The target was TusD (DsrE family), a component of the bacterial TusBCD sulfur relay complex.

Target sequence: MHFISRILLAAAIFLGGLNAGFAANTDPLFINMTTSDAHRSTMAIGFGKSQFERGHQLTIFLNDKGVLIASAANKAQFTNQQNMLSELVKKGAVVFVCPTCIKHYGIKESDLLPGLKVSNPDLTGNALFQENTKTLSW

Starting minibinder sequence: SAERRENRENNQRAFNYRLELVQKKLPPELFEEVKVELERERDRLFRQFDRAPASMDVFFKTQRELIQMFRAALEAAQAQ

Predicted structure:
């Protein structure tokens, strides 16, 4: 087993954190999820999870019908998706919920899953317009 | 503030999760060396975070730096 230099390791960690244009791709992924369809929503969240594990920062924006997944009252219908979102939040992913959309569907903020954040243009914009952010809509 | 505390806790969870991912990919003795350096850099980033405004912009920047340092650490360790 070969010994690694502590100086080289420390330098790699410090320089890598600065993203001086030579580190492996960690570009953020922003998923706009507009559906509550069971299979499509599971695929969207699962894709995000896979890229988050690979080292991409993940934001999931629950938009339009996607906000239905965010309501604790809908747990029986969306148990799997809610568990996946809760796990991702516990691991450092960010999940936003569209406030206009929850009002439209009659969902109260007090009924949202723990750890989800009600969005506003500054919150979503700060996530979306990070350098080299990649976007997908589902 | 409550917002700063919540964001700091989220970044701590992100650090802990990625440390677990690295642990699974390295021999235990090498992992312990890598962990020491990662914790040192985390402490530096968190001091920087604590002095910055409590905003999601700062939160996203800090978490991206955490992710990038883990990627670099794993690459450096695996290159041996």
């Amino acid at each position: 087993m070969h010994f690694i230099s502590r100086i080289l390791l420390a330098a790699a960690i410090f320089l890598g954190g600065l993203n001086a244009g030579f580190a492996a791709n960690t570009d953020p992924l922003f998923i706009n999820m507009t559906t509550s369809d069971a299979h499509r929503s599971t695929m969207a969240i699962g894709f995000g999870k896979s890229q988050f594990e690979r080292g991409h920062q993940l934001t999931i924006f629950l938009n339009d019908k996607g906000v239905l997944i965010a309501s604790a009252a809908n747990k029986a219908q969306f148990t799997n998706q809610q568990n996946m979102l809760s796990e991702l939040v516990k691991k450092g992913a960010v999940v936003f919920v569209c406030p206009t959309c929850i009002k439209h569907y009659g969902i109260k903020e007090s009924d949202l899953l723990p750890g989800l954040k009600v969005s506003n243009p500054d919150l979503t914009g700060n996530a979306l317009f990070q350098e080299n952010t990649k976007t997908l809509s589902w | 503030s409550a917002e700063r505390r919540e964001n700091r806790e989220n970044n701590q969870r992100a650090f802990n999760y990625r440390l677990e991912l690295v642990q699974k990919k390295l021999p235990p003795e090498l992992f312990e060396e890598v962990k020491v350096e990662l914790e040192r850099e985390r402490d530096r980033l968190f001091r920087q975070f604590d002095r910055a405004p409590a905003s999601m912009d700062v939160f996203f920047k800090t978490q991206r730096e955490l992710i990038q340092m883990f990627r670099a650490a794993l690459e450096a360790a695996q290159a041996q």

All structures and binding outcomes here were computed, and none was measured.

Design 1 introduced p.Leu38Asp, p.Arg44Leu and p.Met56Arg into the starting binder, its parent. Leu38 had rested on target Ile13, Arg44 on target Phe14, and Met56 on target Lys117 and Leu123. Here the substitutions sharply lowered predicted binding. No reliable pose emerged, possibly because charges had replaced two hydrophobic contact residues.

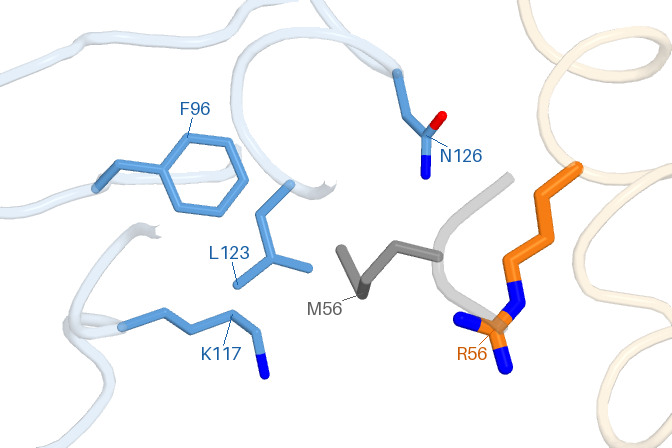
Binder p.Met56Arg is overlaid on the parent's pose near target Phe96, Lys117, Leu123 and Asn126, with the old side chain gray, the new one orange and target residues blue. Throughout, dashed lines are the polar contacts of just the one model drawn; the discussion ignores those that don't recur across predictions.

Design 2 carried p.Leu30Ile, p.Glu65Arg and p.Arg71Met. The old residues had contacted target Ile4, Gly17, and Ala24 and Thr26, respectively. The binder was predicted to outperform the parent and replaced it. Ile30 reached target His2 as well as Ile4, and Arg65 hydrogen-bonded to the target Gly17 backbone, while Met71 made only light contact. Binder Glu33 and Gln80 also picked up target Ile4 and Ser5. A better grip on the target's N-terminal segment may have helped, though no substitution was isolated.

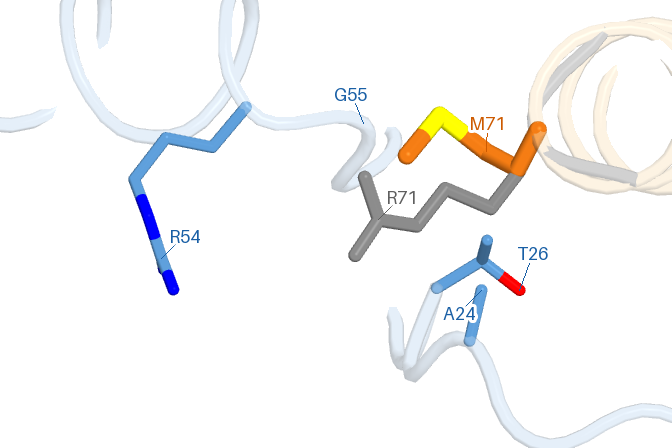
Binder p.Arg71Met is shown with target Ala24, Thr26, Arg54 and Gly55.

Design 3 combined p.Glu6Ile, p.Arg18Glu and p.Glu75Arg. Glu6 had formed a salt bridge with target Lys117, Arg18 had hydrogen-bonded to the target Phe52 backbone, and Glu75 had lain against target Phe22. In the model, this variant engaged the target far less strongly than the parent did. Arg75 bonded to the target Phe22 backbone, but Ile6 and Glu18 made no lasting contact, and binder Arg65 lost its hydrogen bond. Glutamate cannot donate a hydrogen bond to a backbone carbonyl as arginine can, which probably contributed.

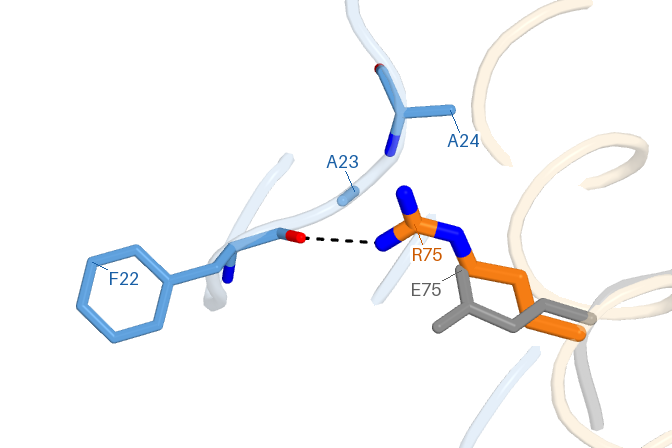
Binder p.Glu75Arg is shown with target Phe22, Ala23 and Ala24.

Design 4 made p.Glu33Tyr, p.Leu38Ile and p.Ala76Thr. Glu33 had touched target Ile4 and Arg6, Leu38 had met target Ile13, and Ala76 had grazed target Leu9 and Ala12. Predicted affinity decreased relative to the parent. The pose shifted, bringing Tyr33 onto target Ala11, Ile38 onto target Phe14, and Thr76 to target Ala10 and Phe14. Binder Val34 and Glu37 left target Leu9, and Glu37 lost its salt bridge to target Arg6. The new shapes apparently fitted this target helix less well.

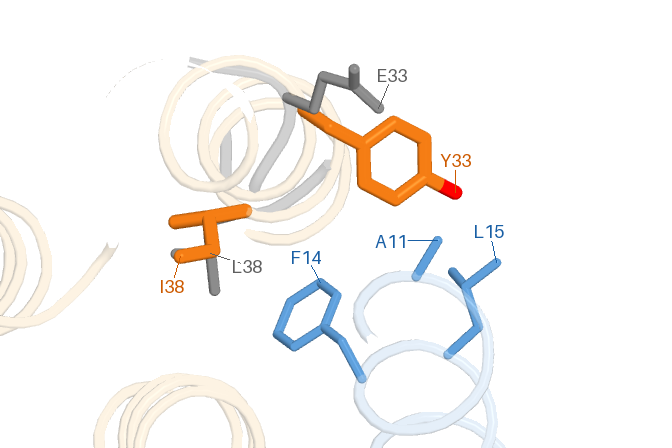
Binder p.Glu33Tyr and p.Leu38Ile are shown with target Ala11, Phe14 and Leu15, the old binder overlaid on the new pose.

Design 5 tested p.Asn10Gln, p.Tyr17Phe, p.Arg18Gln and p.Val34Ile. Asn10 had skimmed target Gly92, Tyr17 had lain against target Phe52 and Lys91, Arg18 had bonded to the target Phe52 backbone, and Val34 had touched target Leu9. Here the substitutions lowered predicted binding. Gln10 gained a hydrogen bond to the target Ala93 backbone, and Phe17 and Ile34 kept the old contacts. Gln18, however, only brushed target Phe52, perhaps being too short to preserve arginine's bond.

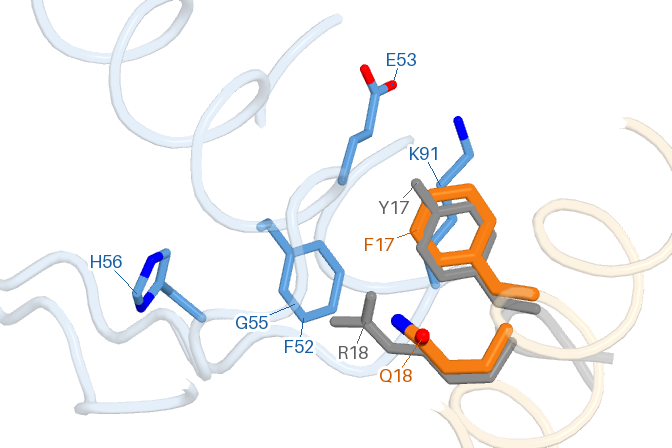
Binder p.Tyr17Phe and p.Arg18Gln are shown with target Phe52, Glu53, Gly55, His56 and Lys91.

Design 6 introduced p.Glu29Gln, p.Ile30Arg, p.Phe59Leu and p.Met71Leu. Ile30 had contacted target His2 and Ile4, and Phe59 target Val94. Glu29 had lightly touched the target's N-terminus, and Met71 the area around target Thr26. The binder was predicted to underperform the parent. Gln29 made no stable contact, Arg30 moved to target Met1, Leu71 stayed peripheral, and Leu59 scarcely reached target Val94. Binder Gln63 and Arg65 each lost a hydrogen bond. Thinner hydrophobic cover of target Ile4 and Val94 was a plausible cause.

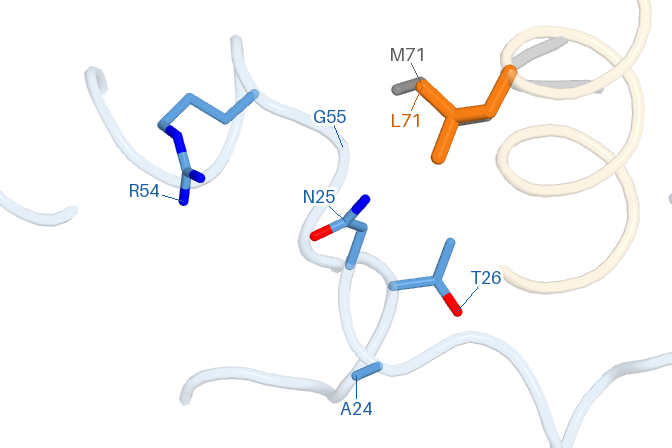
Binder p.Met71Leu is shown with target Ala24, Asn25, Thr26, Arg54 and Gly55.

Design 7 combined p.Tyr17Lys, p.Arg18Tyr and p.Asp57Ile. Tyr17 and Arg18 had both engaged target Phe52, with Tyr17 also on target Lys91, while Asp57 had grazed target Asn126. The variant was predicted to engage the target much less strongly than the parent did, and it could not be placed reliably. Lys17 removed an aromatic contact and may have brought like charge near target Lys91, while Tyr18 lacked arginine's flexible donor group.

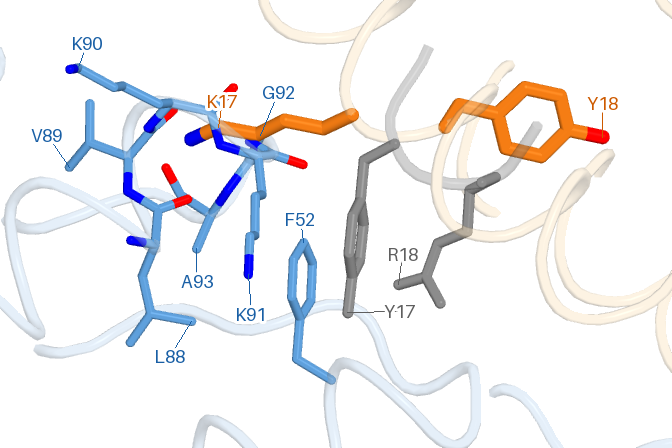
Binder p.Arg18Tyr and p.Tyr17Lys are overlaid on the parent's pose near target Phe52 and Leu88 through Ala93.

Design 8 carried p.Leu21His, p.Glu37Asp and p.Gln63Asp. Leu21 had brushed target Glu53, and Glu37 had touched target Leu9 and paired with target Arg6. Gln63 had hydrogen-bonded to target Gln57 and the target Gly92 backbone. Computed affinity fell steeply from that of the parent, and the pose was uncertain. Both aspartates were shorter than the residues they replaced, and Asp63 had no side-chain donor, so those polar links may have failed.

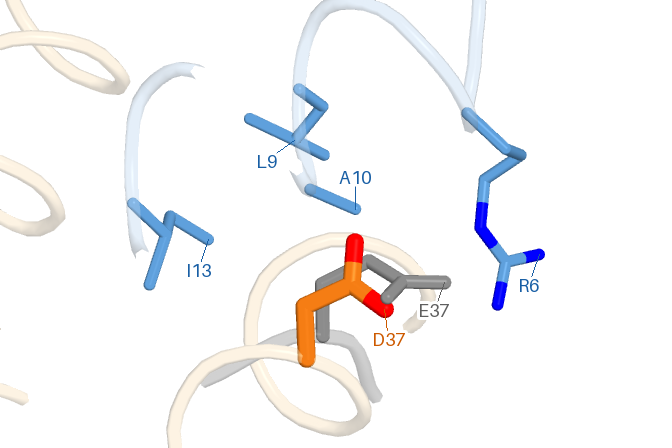
Binder p.Glu37Asp is overlaid on the parent's pose near target Arg6, Leu9, Ala10 and Ile13.

Design 9 made p.Tyr17Gln, p.Glu33Trp and p.Phe60Leu. Tyr17 had met target Phe52 and Lys91, and Glu33 target Ile4 and Arg6. Phe60 had nestled among target Val94, Phe96, Asn126, Ala127 and Gln130. Here the substitutions greatly lowered predicted binding, leaving no dependable pose. Leucine may have underfilled the space around Phe60, although the lost ring at position 17 or the bulk of Trp33 could also have been responsible.

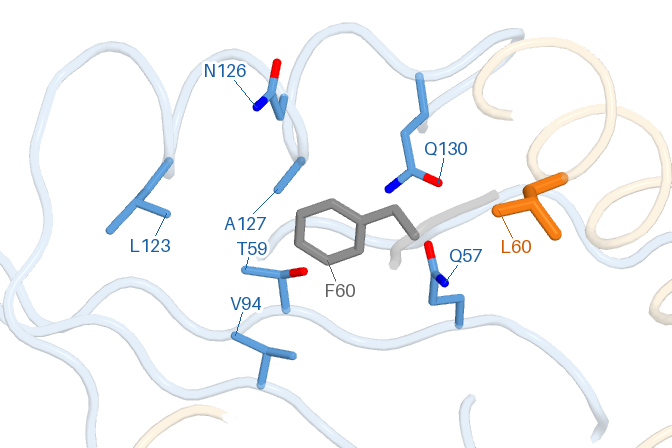
Binder p.Phe60Leu is overlaid on the parent's pose near target Gln57, Thr59, Val94, Leu123, Asn126, Ala127 and Gln130.

Design 10 tested p.Arg64Lys, p.Met69Leu and p.Glu75Asp. Arg64 had paired with target Asp27, rested on target Pro28 and bonded to the target Glu131 backbone. Met69 had touched target Ile13, and Glu75 target Phe22. The binder underperformed the parent in the prediction. Leu69 contacted target Ile13 and Gly17, Asp75 disengaged, and Lys64 made just a hydrogen bond to the target Thr26 backbone. Lysine kept the charge but seemingly could not bridge several partners as arginine's guanidinium had.

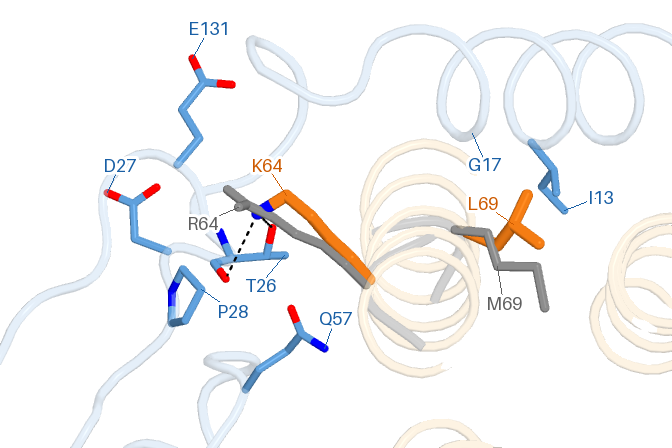
Binder p.Arg64Lys and p.Met69Leu are shown with target Ile13, Gly17, Thr26, Asp27, Pro28, Gln57 and Glu131.

Design 11 introduced p.Arg13Phe, p.Arg18Met and p.Arg40Glu. Arg13 had lain along target Lys90, Arg18 had bonded to the target Phe52 backbone, and Arg40 had sat near the like-charged target Arg6. The variant was modelled as engaging the target far less strongly than the parent did, with no trustworthy pose. Any relief of repulsion at position 40 was presumably outweighed by the loss of hydrogen-bond donors at 13 and 18.

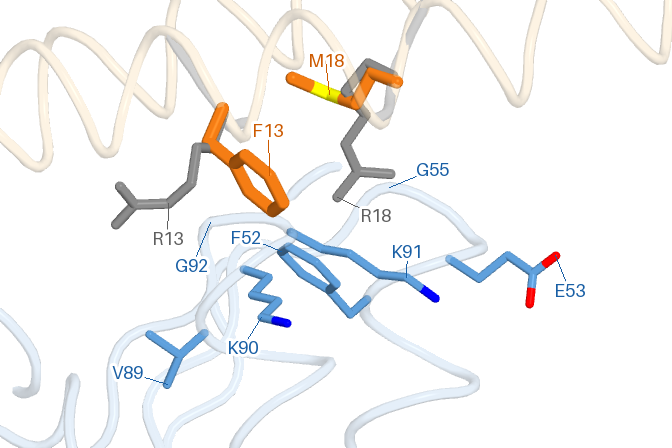
Binder p.Arg13Phe and p.Arg18Met are overlaid on the parent's pose near target Phe52, Glu53, Gly55 and Val89 through Gly92.

Design 12 combined p.Arg18Gln, p.Asp57Gly, p.Phe59His and p.Met69Gln. The old residues had contacted the target's Phe52 backbone, Asn126 (lightly), Val94 and Ile13, respectively. Expected affinity decreased greatly against the parent. Gln18 again lost the hydrogen bond, His59 only grazed target Val94, and Gly57 remained marginal. Gln69 touched target Ile13 and Gly17, while binder Gln68 left target Asn19. Polar groups probably suited the two hydrophobic contacts poorly, and glycine may have loosened the binder's third helix.

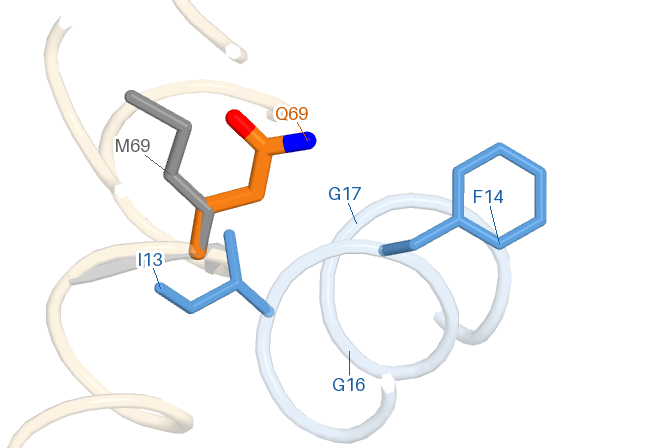
Binder p.Met69Gln is shown with target Ile13, Phe14, Gly16 and Gly17.

Design 13 carried p.Asn7Leu, p.Arg44Leu and p.Asp57Asn. Asn7 and Asp57 had skimmed target Lys117 and Asn126, and Arg44 had rested on target Phe14. Here the substitutions kept predicted binding about steady, and the parent was retained. Asn57 settled against target Asn126, while neither leucine held a contact and binder Glu33 and Gln80 left the target's N-terminal segment. Arg44 thus appeared dispensable, suggesting that the other two substitutions had driven the loss in design 1.

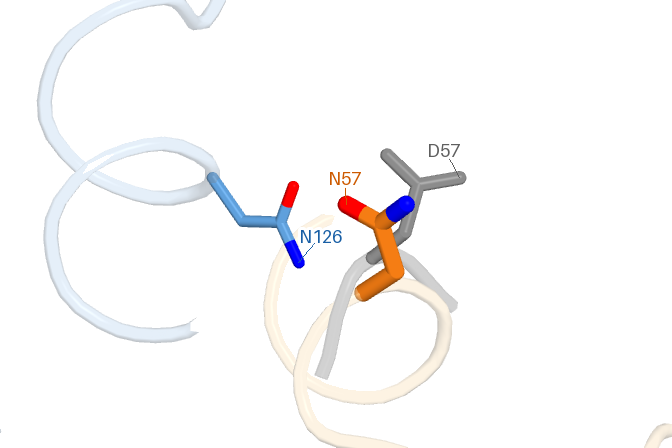
Binder p.Asp57Asn is shown with target Asn126.

Design 14 made p.Asn10Gln, p.Ala14Phe and p.Ile67Leu. Asn10 had grazed target Gly92, Ala14 had grazed target Lys91 and Gly92, and Ile67 had contacted target Thr26, Gly55 and Gln57. The binder was predicted to outperform the parent and took its place. Gln10 bonded to the target Ala93 backbone, Phe14 reached target Phe52, and Leu67 added target His56. Binder Arg13 gained backbone bonds to target Val89 and Lys90, and Arg18 one to target Glu53. Fuller packing may have steadied these bonds. Gln10 had made the same contacts in design 5, so they did not guarantee a gain.

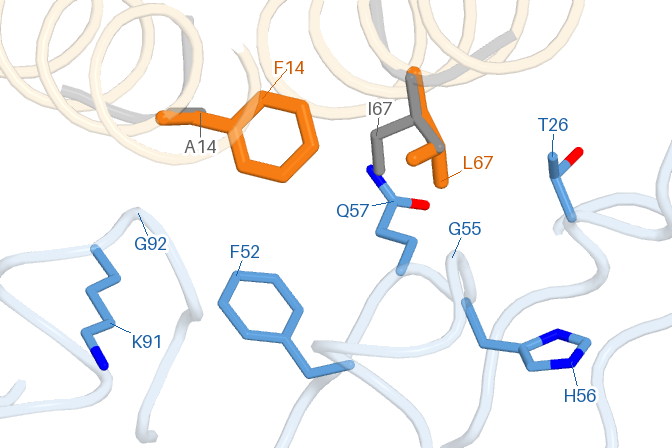
Binder p.Ile67Leu and p.Ala14Phe are shown with target Thr26, Phe52, Gly55, His56, Gln57, Lys91 and Gly92.

Design 15 tested p.Glu6Ser, p.Glu9Ala, p.Val36Ala and p.Asp57Ala. Neither glutamate had a persistent target contact in this parent, while Val36 and Asp57 had brushed target Arg6 and Asn126. The variant was predicted to engage the target more strongly than the parent did and became the new parent. Ala57 sat against target Asn126, but the other three made no lasting contact. Binder Glu33 and Glu37 lost contact with target Arg6, and Arg13 its bond to target Val89. The contacts did not explain the gain, though alanine's preference for helices may have contributed.

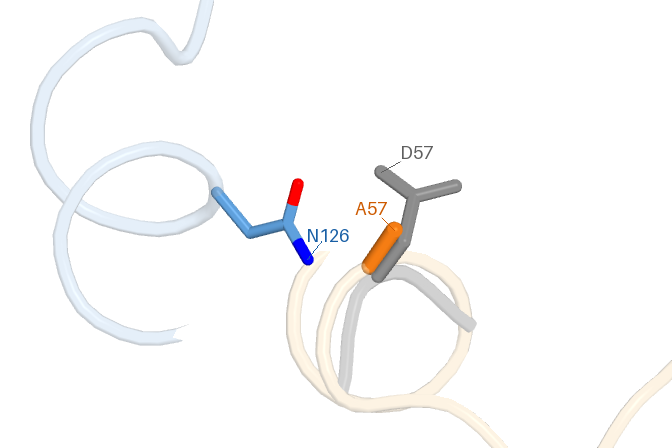
Binder p.Asp57Ala is shown with target Asn126.

Design 16 introduced p.Arg13Gln, p.Tyr17Asn, p.Ala72Gly and p.Gln80Glu. Arg13 had bonded to the target Lys90 backbone, and Tyr17 had spanned target Phe52 and Lys91. Ala72 had skimmed target Ala12 and Gly16, and Gln80 had engaged target Ile4 and Ser5. Modelled affinity dropped far below the parent's. Gly72 stayed marginal, Gln13 lost the hydrogen bond, Asn17 kept only target Lys91, and Glu80 disengaged. Binder Arg18 and Leu21 also left target Glu53, suggesting that the shorter side chains had loosened the first helix's hold.

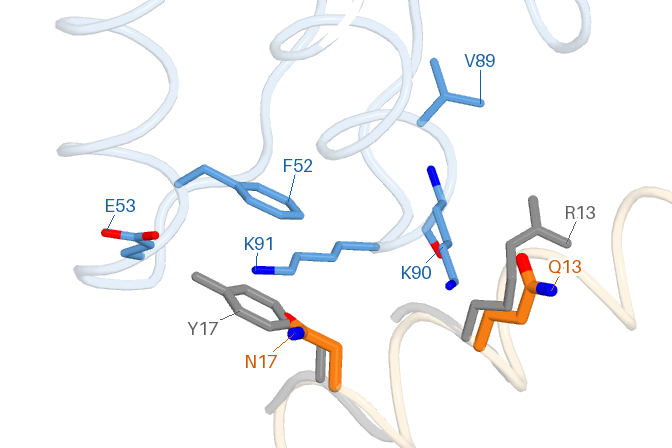
Binder p.Tyr17Asn and p.Arg13Gln are shown with target Phe52, Glu53, Val89, Lys90 and Lys91.

Design 17 combined p.Gln10Glu, p.Val34Ile, p.Met56Glu and p.Ala57Glu. Gln10 had engaged target Gly92 and Ala93, Val34 target Leu9, Met56 target Val94, Lys117 and Leu123, and Ala57 target Asn126. Here the substitutions lowered predicted binding by a wide margin. Glu10 traded its backbone bond for a salt bridge with target Lys117, and Ile34 kept target Leu9. Glu56 retained only target Leu123, Glu57 hardly met target Asn126, and binder Arg13 and Arg18 lost backbone bonds. As in design 1, charge at position 56 probably suited its largely hydrophobic surroundings poorly.

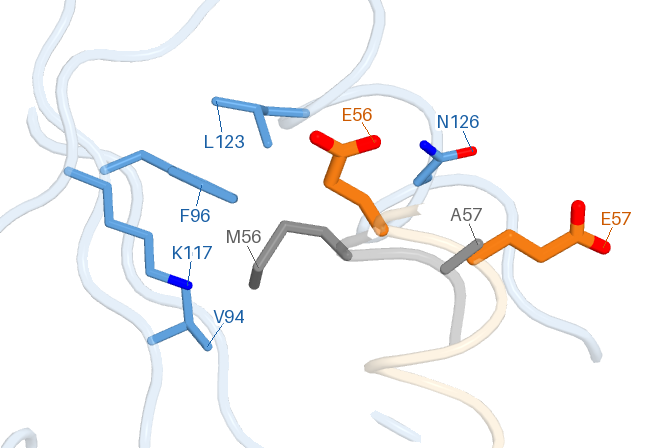
Binder p.Met56Glu and p.Ala57Glu are shown with target Val94, Phe96, Lys117, Leu123 and Asn126.

Design 15 was the best overall, carrying the substitutions of designs 2, 14 and 15. Its interface was modelled with confidence, and it was predicted to bind far better than the starting binder.

Final sequence: SAERRSNRAQNQRFFNYRLELVQKKLPPEIFEEVKAELERERDRLFRQFDRAPASMAVFFKTQRRLLQMFMAALEAAQAQ

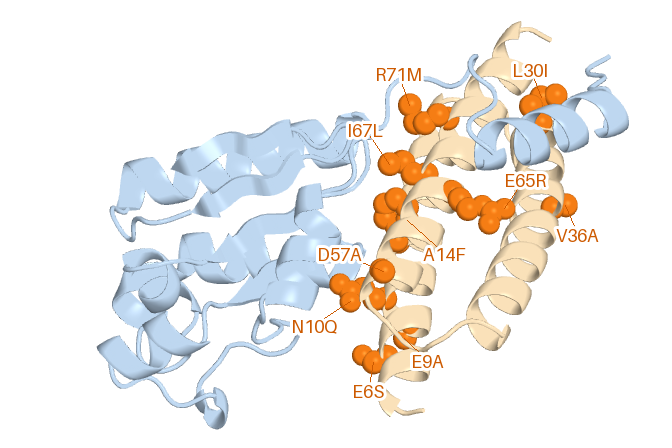
The final complex is shown with the target pale blue, the binder pale orange and side chains that differ from the start as orange spheres.

Since substitutions always came in groups, preferences at single positions remained inferences. On the binder's first helix, the predictions favored aromatic rings at 14 and 17 against target Phe52, with long donors nearby: Gln10, Arg13 and Arg18 for the backbone of target Ala93, Lys90, and Phe52 and Glu53, respectively. Every design that replaced binder Arg13, Tyr17 or Arg18 fared worse. On the second helix, they favored Ile30, Val34, Glu37 and Leu38 lying along target Ile4, Leu9 and Ile13.

On the third helix, the predictions favored hydrophobic Met56, Phe59 and Phe60 around target Val94, Phe96 and Leu123, a small Ala57 beside target Asn126, Leu67 near target His56, and Met69 on target Ile13. Binder Gln63 supplied hydrogen bonds to target Gln57 and Gly92, and Arg64 a salt bridge to target Asp27. The predictions disfavored charge at binder positions 38 and 56, smaller side chains at 59 and 60, glycine within the third helix, and shortening the polar side chains that reached the target's backbone.